# Side chains at a minibinder interface with an SMc04008-like protein

The target was an SMc04008-like domain-containing protein from Pseudomonadota.

Target sequence: MSVDEKIESQVLHRLISHLQENTEVQNIDLMDLSGFCRNCIAKWYKEASLENGITIDYEKAKEFVYGMPHDEWKKKYQK

Starting binder sequence: QSLAGLERRRRMLRAIRDAREIVKLVRELKELAKNSDDKEAKAAIKEGERFVQNLPDDYDEEVEDEAEEIMRRLRELIRRFRQ

Predicted starting complex, target first:
């Protein structure tokens, strides 16, 4: 992994952590403002994994983005 | 790189496109109906929100038809409230 790829990975993890820390920000609001939400990032993660020969299911990809199972996140934070 | 891979990517992009459109329609209807107790508008808004917040893994024809029906209903209600 190049230095640039390591930096990009650290930035991605910072972004993911920020979303996990700011649970008041609803996916509806993100989608309205920016055209994507947490679930979109999960879809991108699943697709990138597959392009690199790794199959993961969508629920696992969502756990990466949410920091917990999606159903648990919905119960706790979704308005 | 395969035909299956290209189709999978196309379905993912369509899912995001449709979710984005549904959010726009939900926001518009919420504003138009903000002082209304219309049960049909409330139901359509809730269905749109559920679709986006649960964005399905597979975007097959059945899910695509569901998204189109959600959008059609939201647009119809928006038109009704604008009159």

All structures and binding effects described here came from computation, and none was measured experimentally.

## The loop and the first helix

The first candidate carried D to R at position 57, in the binder's loop, and predicted binding was far weaker than for the starting design, which served as the reference. The aspartate had formed a salt bridge with target K46, rested against target Y58 and hydrogen-bonded through its backbone to target K43. The variant could not be placed reliably, but a likely problem was that a positive charge now stood where a negative one had complemented the target's lysine.

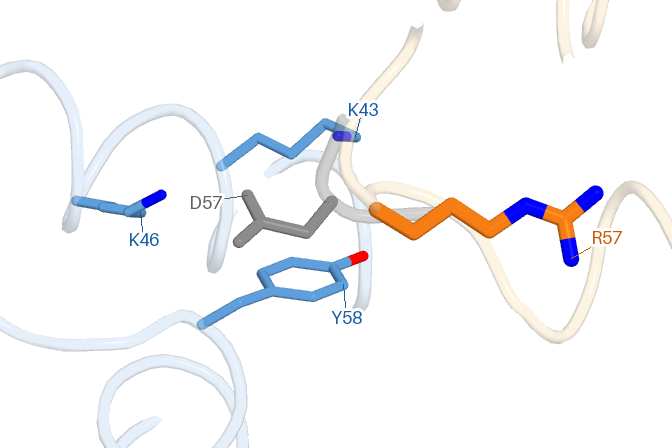
D to R at position 57, overlaid on the reference pose, with the old side chain in gray, the new one in orange and target K43, K46 and Y58 in blue. Dashes in these pictures mark polar contacts in a single prediction; some don't hold up in repeat predictions, and the text doesn't count them.

With V to Q at position 23, in the first helix, computed binding went down. The valine had sat against target I28, M31 and D32. No trustworthy pose emerged for the variant, so it is only an inference that glutamine was too long or too polar for this partly hydrophobic spot.

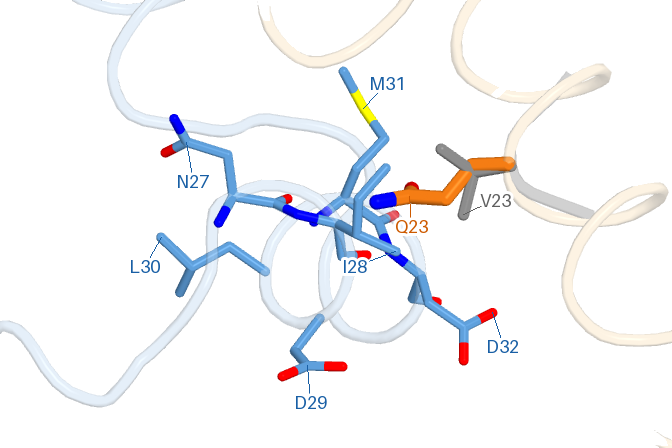
V to Q at position 23, overlaid on the reference pose, near target I28, M31 and D32.

R to K at position 8, earlier in the same helix, gave a predicted loss. The arginine had paired with target E47 and touched target L50. Lysine kept the charge, which suggested that charge alone was insufficient and that arginine's reach or broad, flat end mattered. The variant's placement was too uncertain to check this.

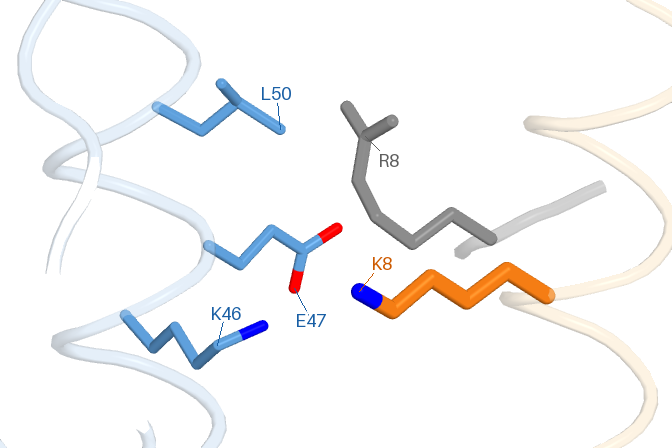
R to K at position 8, with target K46, E47 and L50.

The predicted effect of D to F at position 57 was negative. An aromatic ring might in principle lie against target Y58, but it could not replace the aspartate's salt bridge to target K46. This candidate also lacked a dependable pose, and the starting design remained the reference.

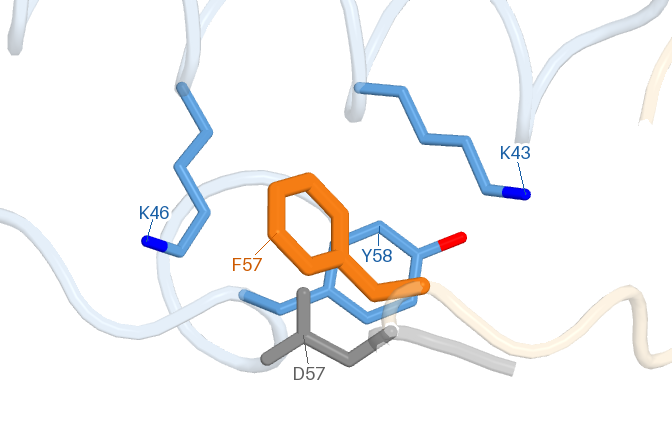
D to F at position 57, with target K43, K46 and Y58.

## The target's C-terminus and the lysines facing the loop

E to R at position 49, in the second helix, made predicted binding stronger. Both side chains lay against target I28, but the arginine also hydrogen-bonded to the backbone of target K79, at the end of the chain. Nearby, binder Q53 gained hydrogen bonds to the backbone of target N27, I28 and K79, while binder L55 lost its packing against target K43. Arginine can donate hydrogen bonds to backbone oxygens, which a charged glutamate cannot, and that plausibly helped secure this corner. This candidate became the reference.

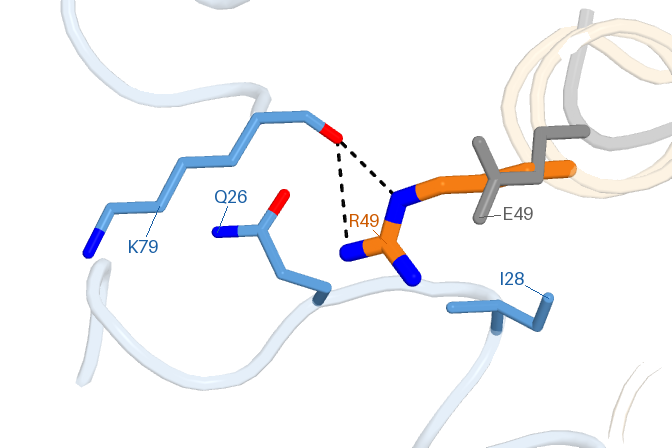
E to R at position 49, with target Q26, I28 and K79.

On that background, D to I at position 57 brought a predicted loss. Isoleucine kept the backbone hydrogen bond to target K43 and made contact with target K43, K46 and Y58, but the salt bridge was gone. Among other shifts, binder P56 lost its own backbone bond to target K43. Nonpolar contact seemed a poor exchange for the charge pair, and the aspartate stayed.

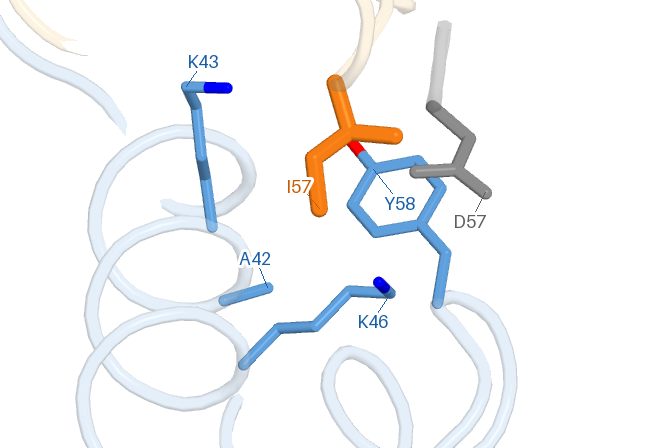
D to I at position 57, with target A42, K43, K46 and Y58.

## The middle of the first helix

Computed binding went up with I to M at position 16. The isoleucine had touched target C40, and methionine kept that contact while extending to target F36. Its longer, unbranched side chain probably followed this hydrophobic surface more closely. Although binder R8 lost contact with target L50, the substitution was carried forward alongside R49.

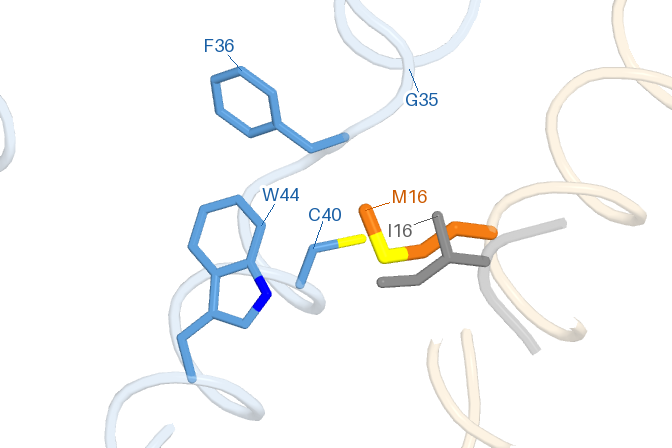
I to M at position 16, with target F36, C40 and W44.

V to A at position 23 produced a large predicted gain. Despite its size, alanine still met target I28, M31 and D32, just as valine had. The differences lay around it: binder R20 now reached target S34, and binder V26 reached target I28. Hydrogen bonds also rearranged, with the backbone of binder Q53 replacing that of binder L55 as a partner for target N39, and Q53 giving up bonds from its side chain to target Q26 and from its backbone to target N27.

A reasonable reading was that a smaller residue let the helix settle more snugly on the target, which would also fit the predicted loss with glutamine here. The reference now carried M16, A23 and R49.

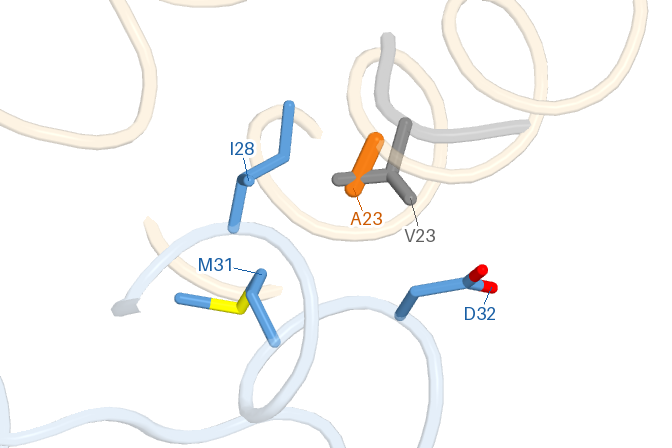
V to A at position 23, with target I28, M31 and D32.

R to L at position 20 weakened predicted binding and was not kept. The arginine had lain along target M31, S34 and G35 while hydrogen-bonding to the backbone of target D32 and L33. Leucine made contact with target M31, D32 and G35 but had no polar group to offer. Backbone oxygens are often exposed where a helix ends, as the target's did here, so losing a donor was the likely cost.

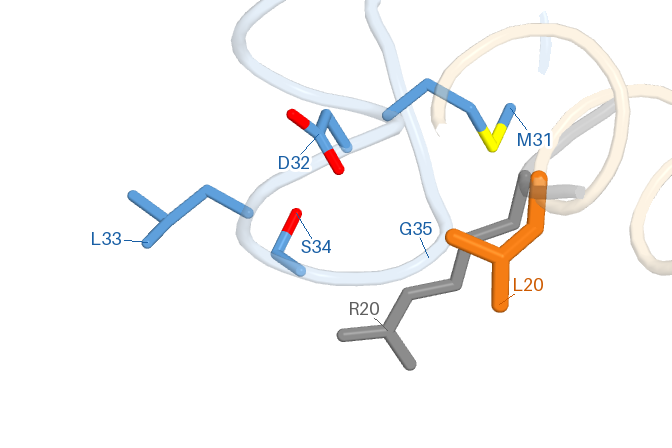
R to L at position 20, with target M31 through G35.

A to G at position 19 left computed binding about the same. The alanine's methyl group had rested on target M31, which glycine hardly reached. The hydrogen bonds around binder Q53 and L55 also switched back to the arrangement seen before A23 came in. Either the methyl contributed little or those shifts offset its removal. The reference kept A19.

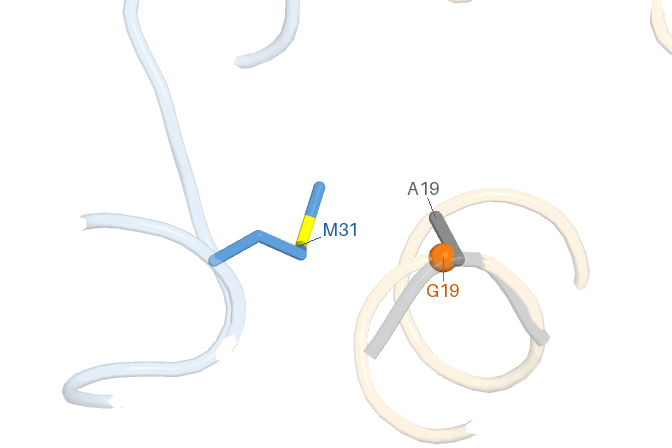
A to G at position 19, with target M31.

## Contacts around target M31 and K46

For V to L at position 52, in the second helix, the predicted effect was strongly negative. Valine had fitted against both target I28 and M31, whereas leucine touched only I28. Its neighbor, binder Q53, lost its packing on target I28 and its hydrogen bonds to the backbone of target N27 and I28. New contacts from binder Q53 to target Q78 and from binder D57 to target K46 did not compensate. The longer side chain apparently fitted poorly and dislodged its neighbor, so V52 stayed.

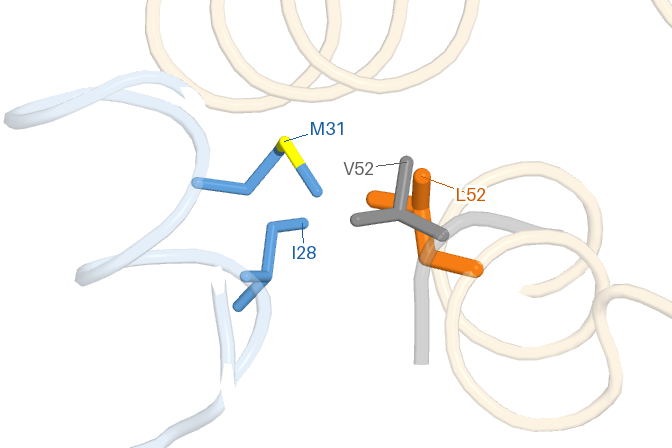
V to L at position 52, with target I28 and M31.

D to Q at position 57 sent computed binding down. Glutamine preserved the backbone bond to target K43 and the contact with target Y58, but not the salt bridge to target K46. Polarity alone thus seemed insufficient, and the aspartate was retained. A need for negative charge fitted all the substitutions here, since the neutral ones gave predicted losses and the positive one gave a large predicted loss.

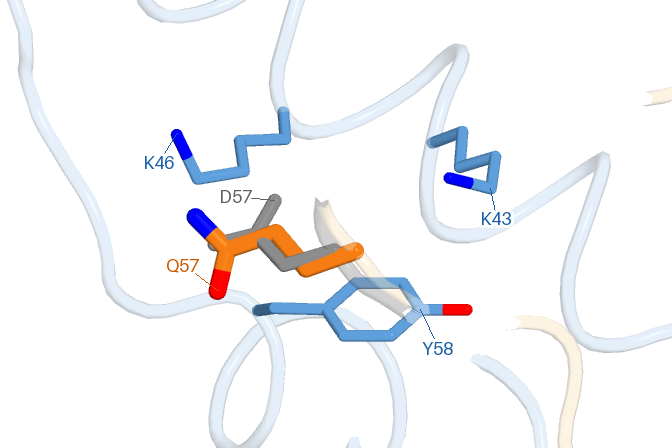
D to Q at position 57, with target K43, K46 and Y58.

R to Y at position 8 had an essentially neutral predicted effect. The arginine's salt bridge to target E47 disappeared, but tyrosine spread across target K43, K46, E47 and L50, and binder R9 took over the pairing with E47. The wider contact and the replacement bridge may have balanced the loss. R8 stayed, though it was evidently not the only workable residue.

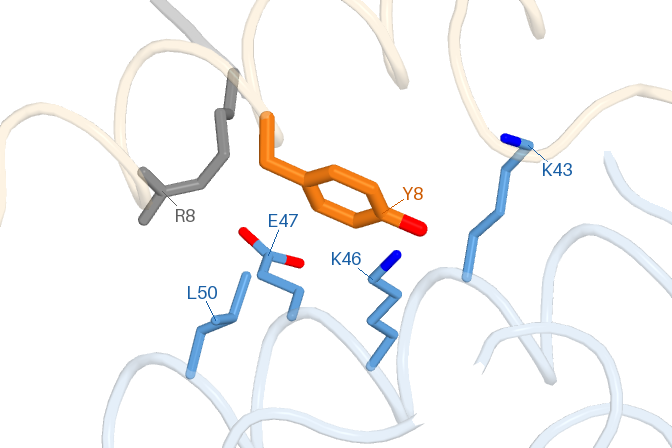
R to Y at position 8, with target K43, K46, E47 and L50.

Predicted binding also held roughly level with R to Q at position 20. Where arginine had bonded to the backbone of target D32 and L33, glutamine bonded to that of M31 and D32, and it still lay against target M31 and G35. Binder K24 added a salt bridge to target D32 and a hydrogen bond to its backbone. Set beside the leucine result, this pointed to hydrogen bonding as the main requirement at position 20, although K24 may have helped. The reference was unchanged.

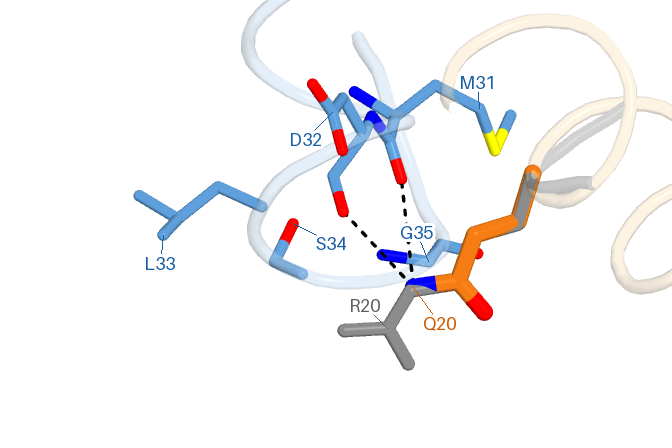
R to Q at position 20, with target M31 through G35.

## Where the second helix meets the loop

Q to L at position 53 made no appreciable difference to computed binding. The glutamine side chain had hydrogen-bonded to the backbone of target N27, I28 and K79. Leucine could not, but it covered target N27, I28 and Q78 and kept the bond from its own backbone to target N39. Elsewhere, binder L55 gained contact with target N39, while binder A23 lost target I28 and binder N54 lost its bond to target Q78. Packing seemed able to stand in for the polar contacts, without giving a reason to replace Q53.

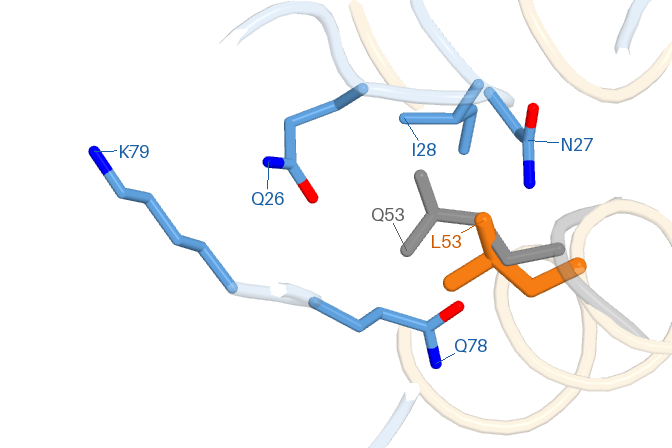
Q to L at position 53, with target N27, I28, Q78 and K79.

V to E at position 52 caused a large predicted loss. Glutamate kept valine's contacts with target I28 and M31, touched target N27 and even hydrogen-bonded to the backbone of I28, so its own contacts did not explain the result. As with leucine at this position, however, binder Q53 lost its packing on target I28 and its bonds to the backbone of target N27 and I28. Both substitutions probably overfilled a site suited to valine, and partly burying a charge may have been a further problem here. The candidate was dropped.

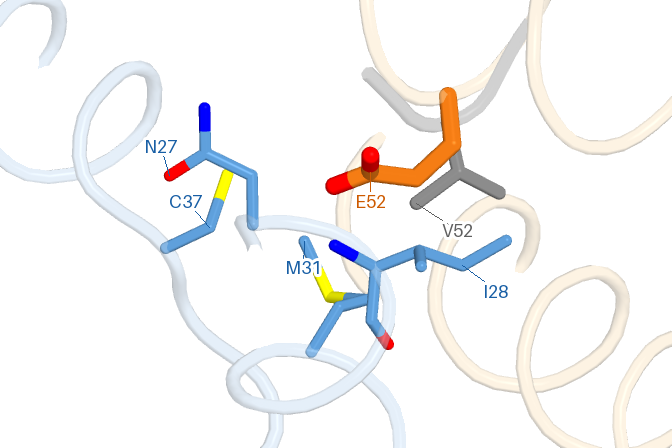
V to E at position 52, with target N27, I28, M31 and C37.

With Q to A at position 53, predicted binding was weaker. Alanine retained only the backbone bond to target N39, giving up glutamine's side-chain hydrogen bonds and its contact with target I28 and Q78. Binder N54 also lost its bond to target Q78. Since leucine had been tolerated, the position appeared to need enough side chain to reach the target, whether polar or not. Q53 remained.

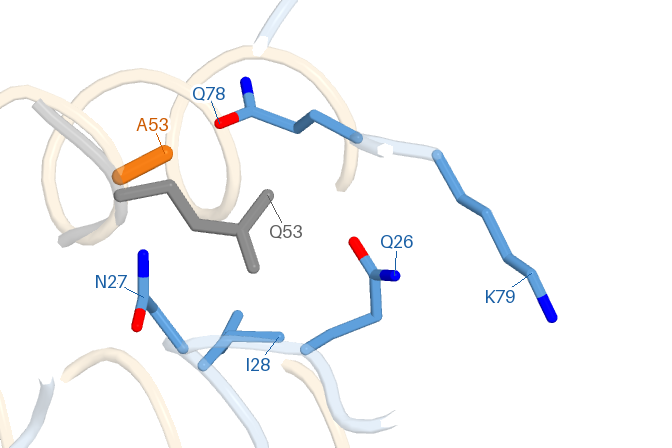
Q to A at position 53, with target N27, I28, Q78 and K79.

N to E at position 54, in the loop, gave neither a clear predicted gain nor a loss. Asparagine had hydrogen-bonded to target K74 and Q78. Glutamate instead lay against K74 and formed a salt bridge with it, while its backbone bonded to target N39. The new charge pair may simply have been worth about as much as the bonds it replaced, and it was not adopted.

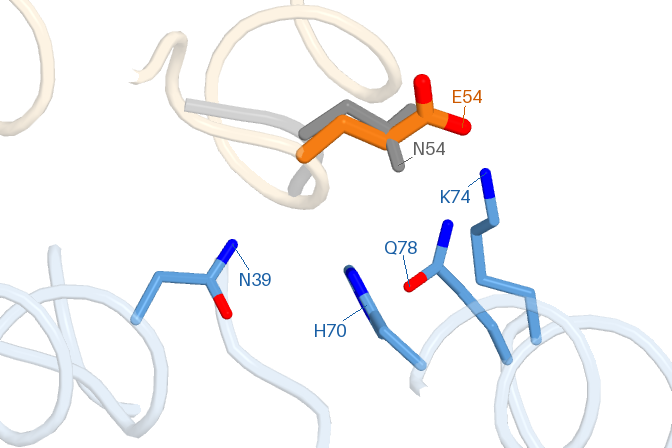
N to E at position 54, with target N39, H70, K74 and Q78.

P to I at position 56 left predicted binding about where it was. Both residues engaged the target only through a backbone hydrogen bond to target K43, which probably explained why the side chain mattered little. The proline was kept.

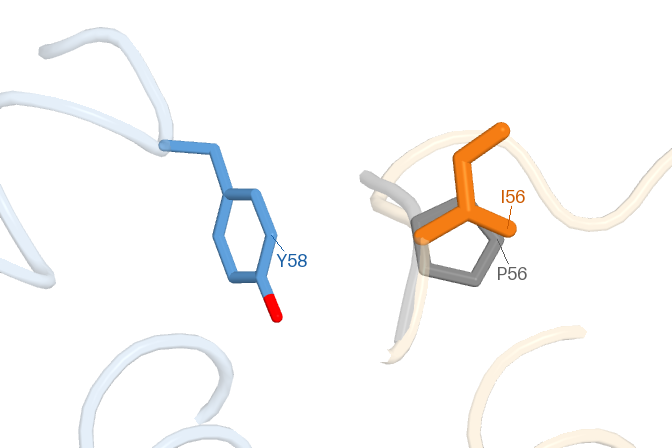
P to I at position 56, with target Y58.

## The interface as a whole

The best design combined E to R at position 49, I to M at position 16 and V to A at position 23. Its predicted binding was far stronger than that of the starting design, and its interface was modelled with confidence.

Final binder sequence: QSLAGLERRRRMLRAMRDAREIAKLVRELKELAKNSDDKEAKAAIKEGRRFVQNLPDDYDEEVEDEAEEIMRRLRELIRRFRQ

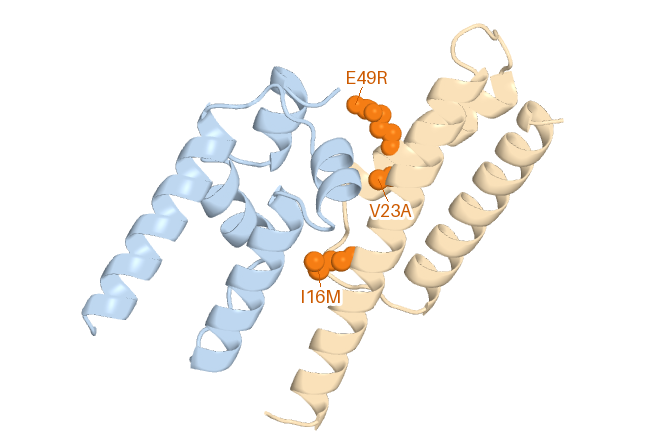
The final complex, with the target in pale blue, the binder in pale orange and the side chains that differ from the start as orange spheres.

The predictions favored a close fit around target I28 and M31, with a small alanine at binder position 23 and a compact valine at 52. Next to that patch, they favored a flexible methionine at 16 against target F36, C40 and W44, and a hydrogen-bond donor such as arginine or glutamine at 20 for the target's backbone. Arginine was preferred to glutamate at 49, facing the target's C-terminus, and position 53 called for a side chain with the reach of glutamine or leucine. In the loop, aspartate at 57, paired with target K46, outperformed every replacement tried. Position 8, near target E47, accepted arginine or tyrosine, while positions 19, 54 and 56 each tolerated the one substitution tested.

The predictions argued against side chains longer than valine at binder positions 23 and 52, a neutral or especially a positive residue at 57, leucine at 20, alanine at 53 and lysine at 8.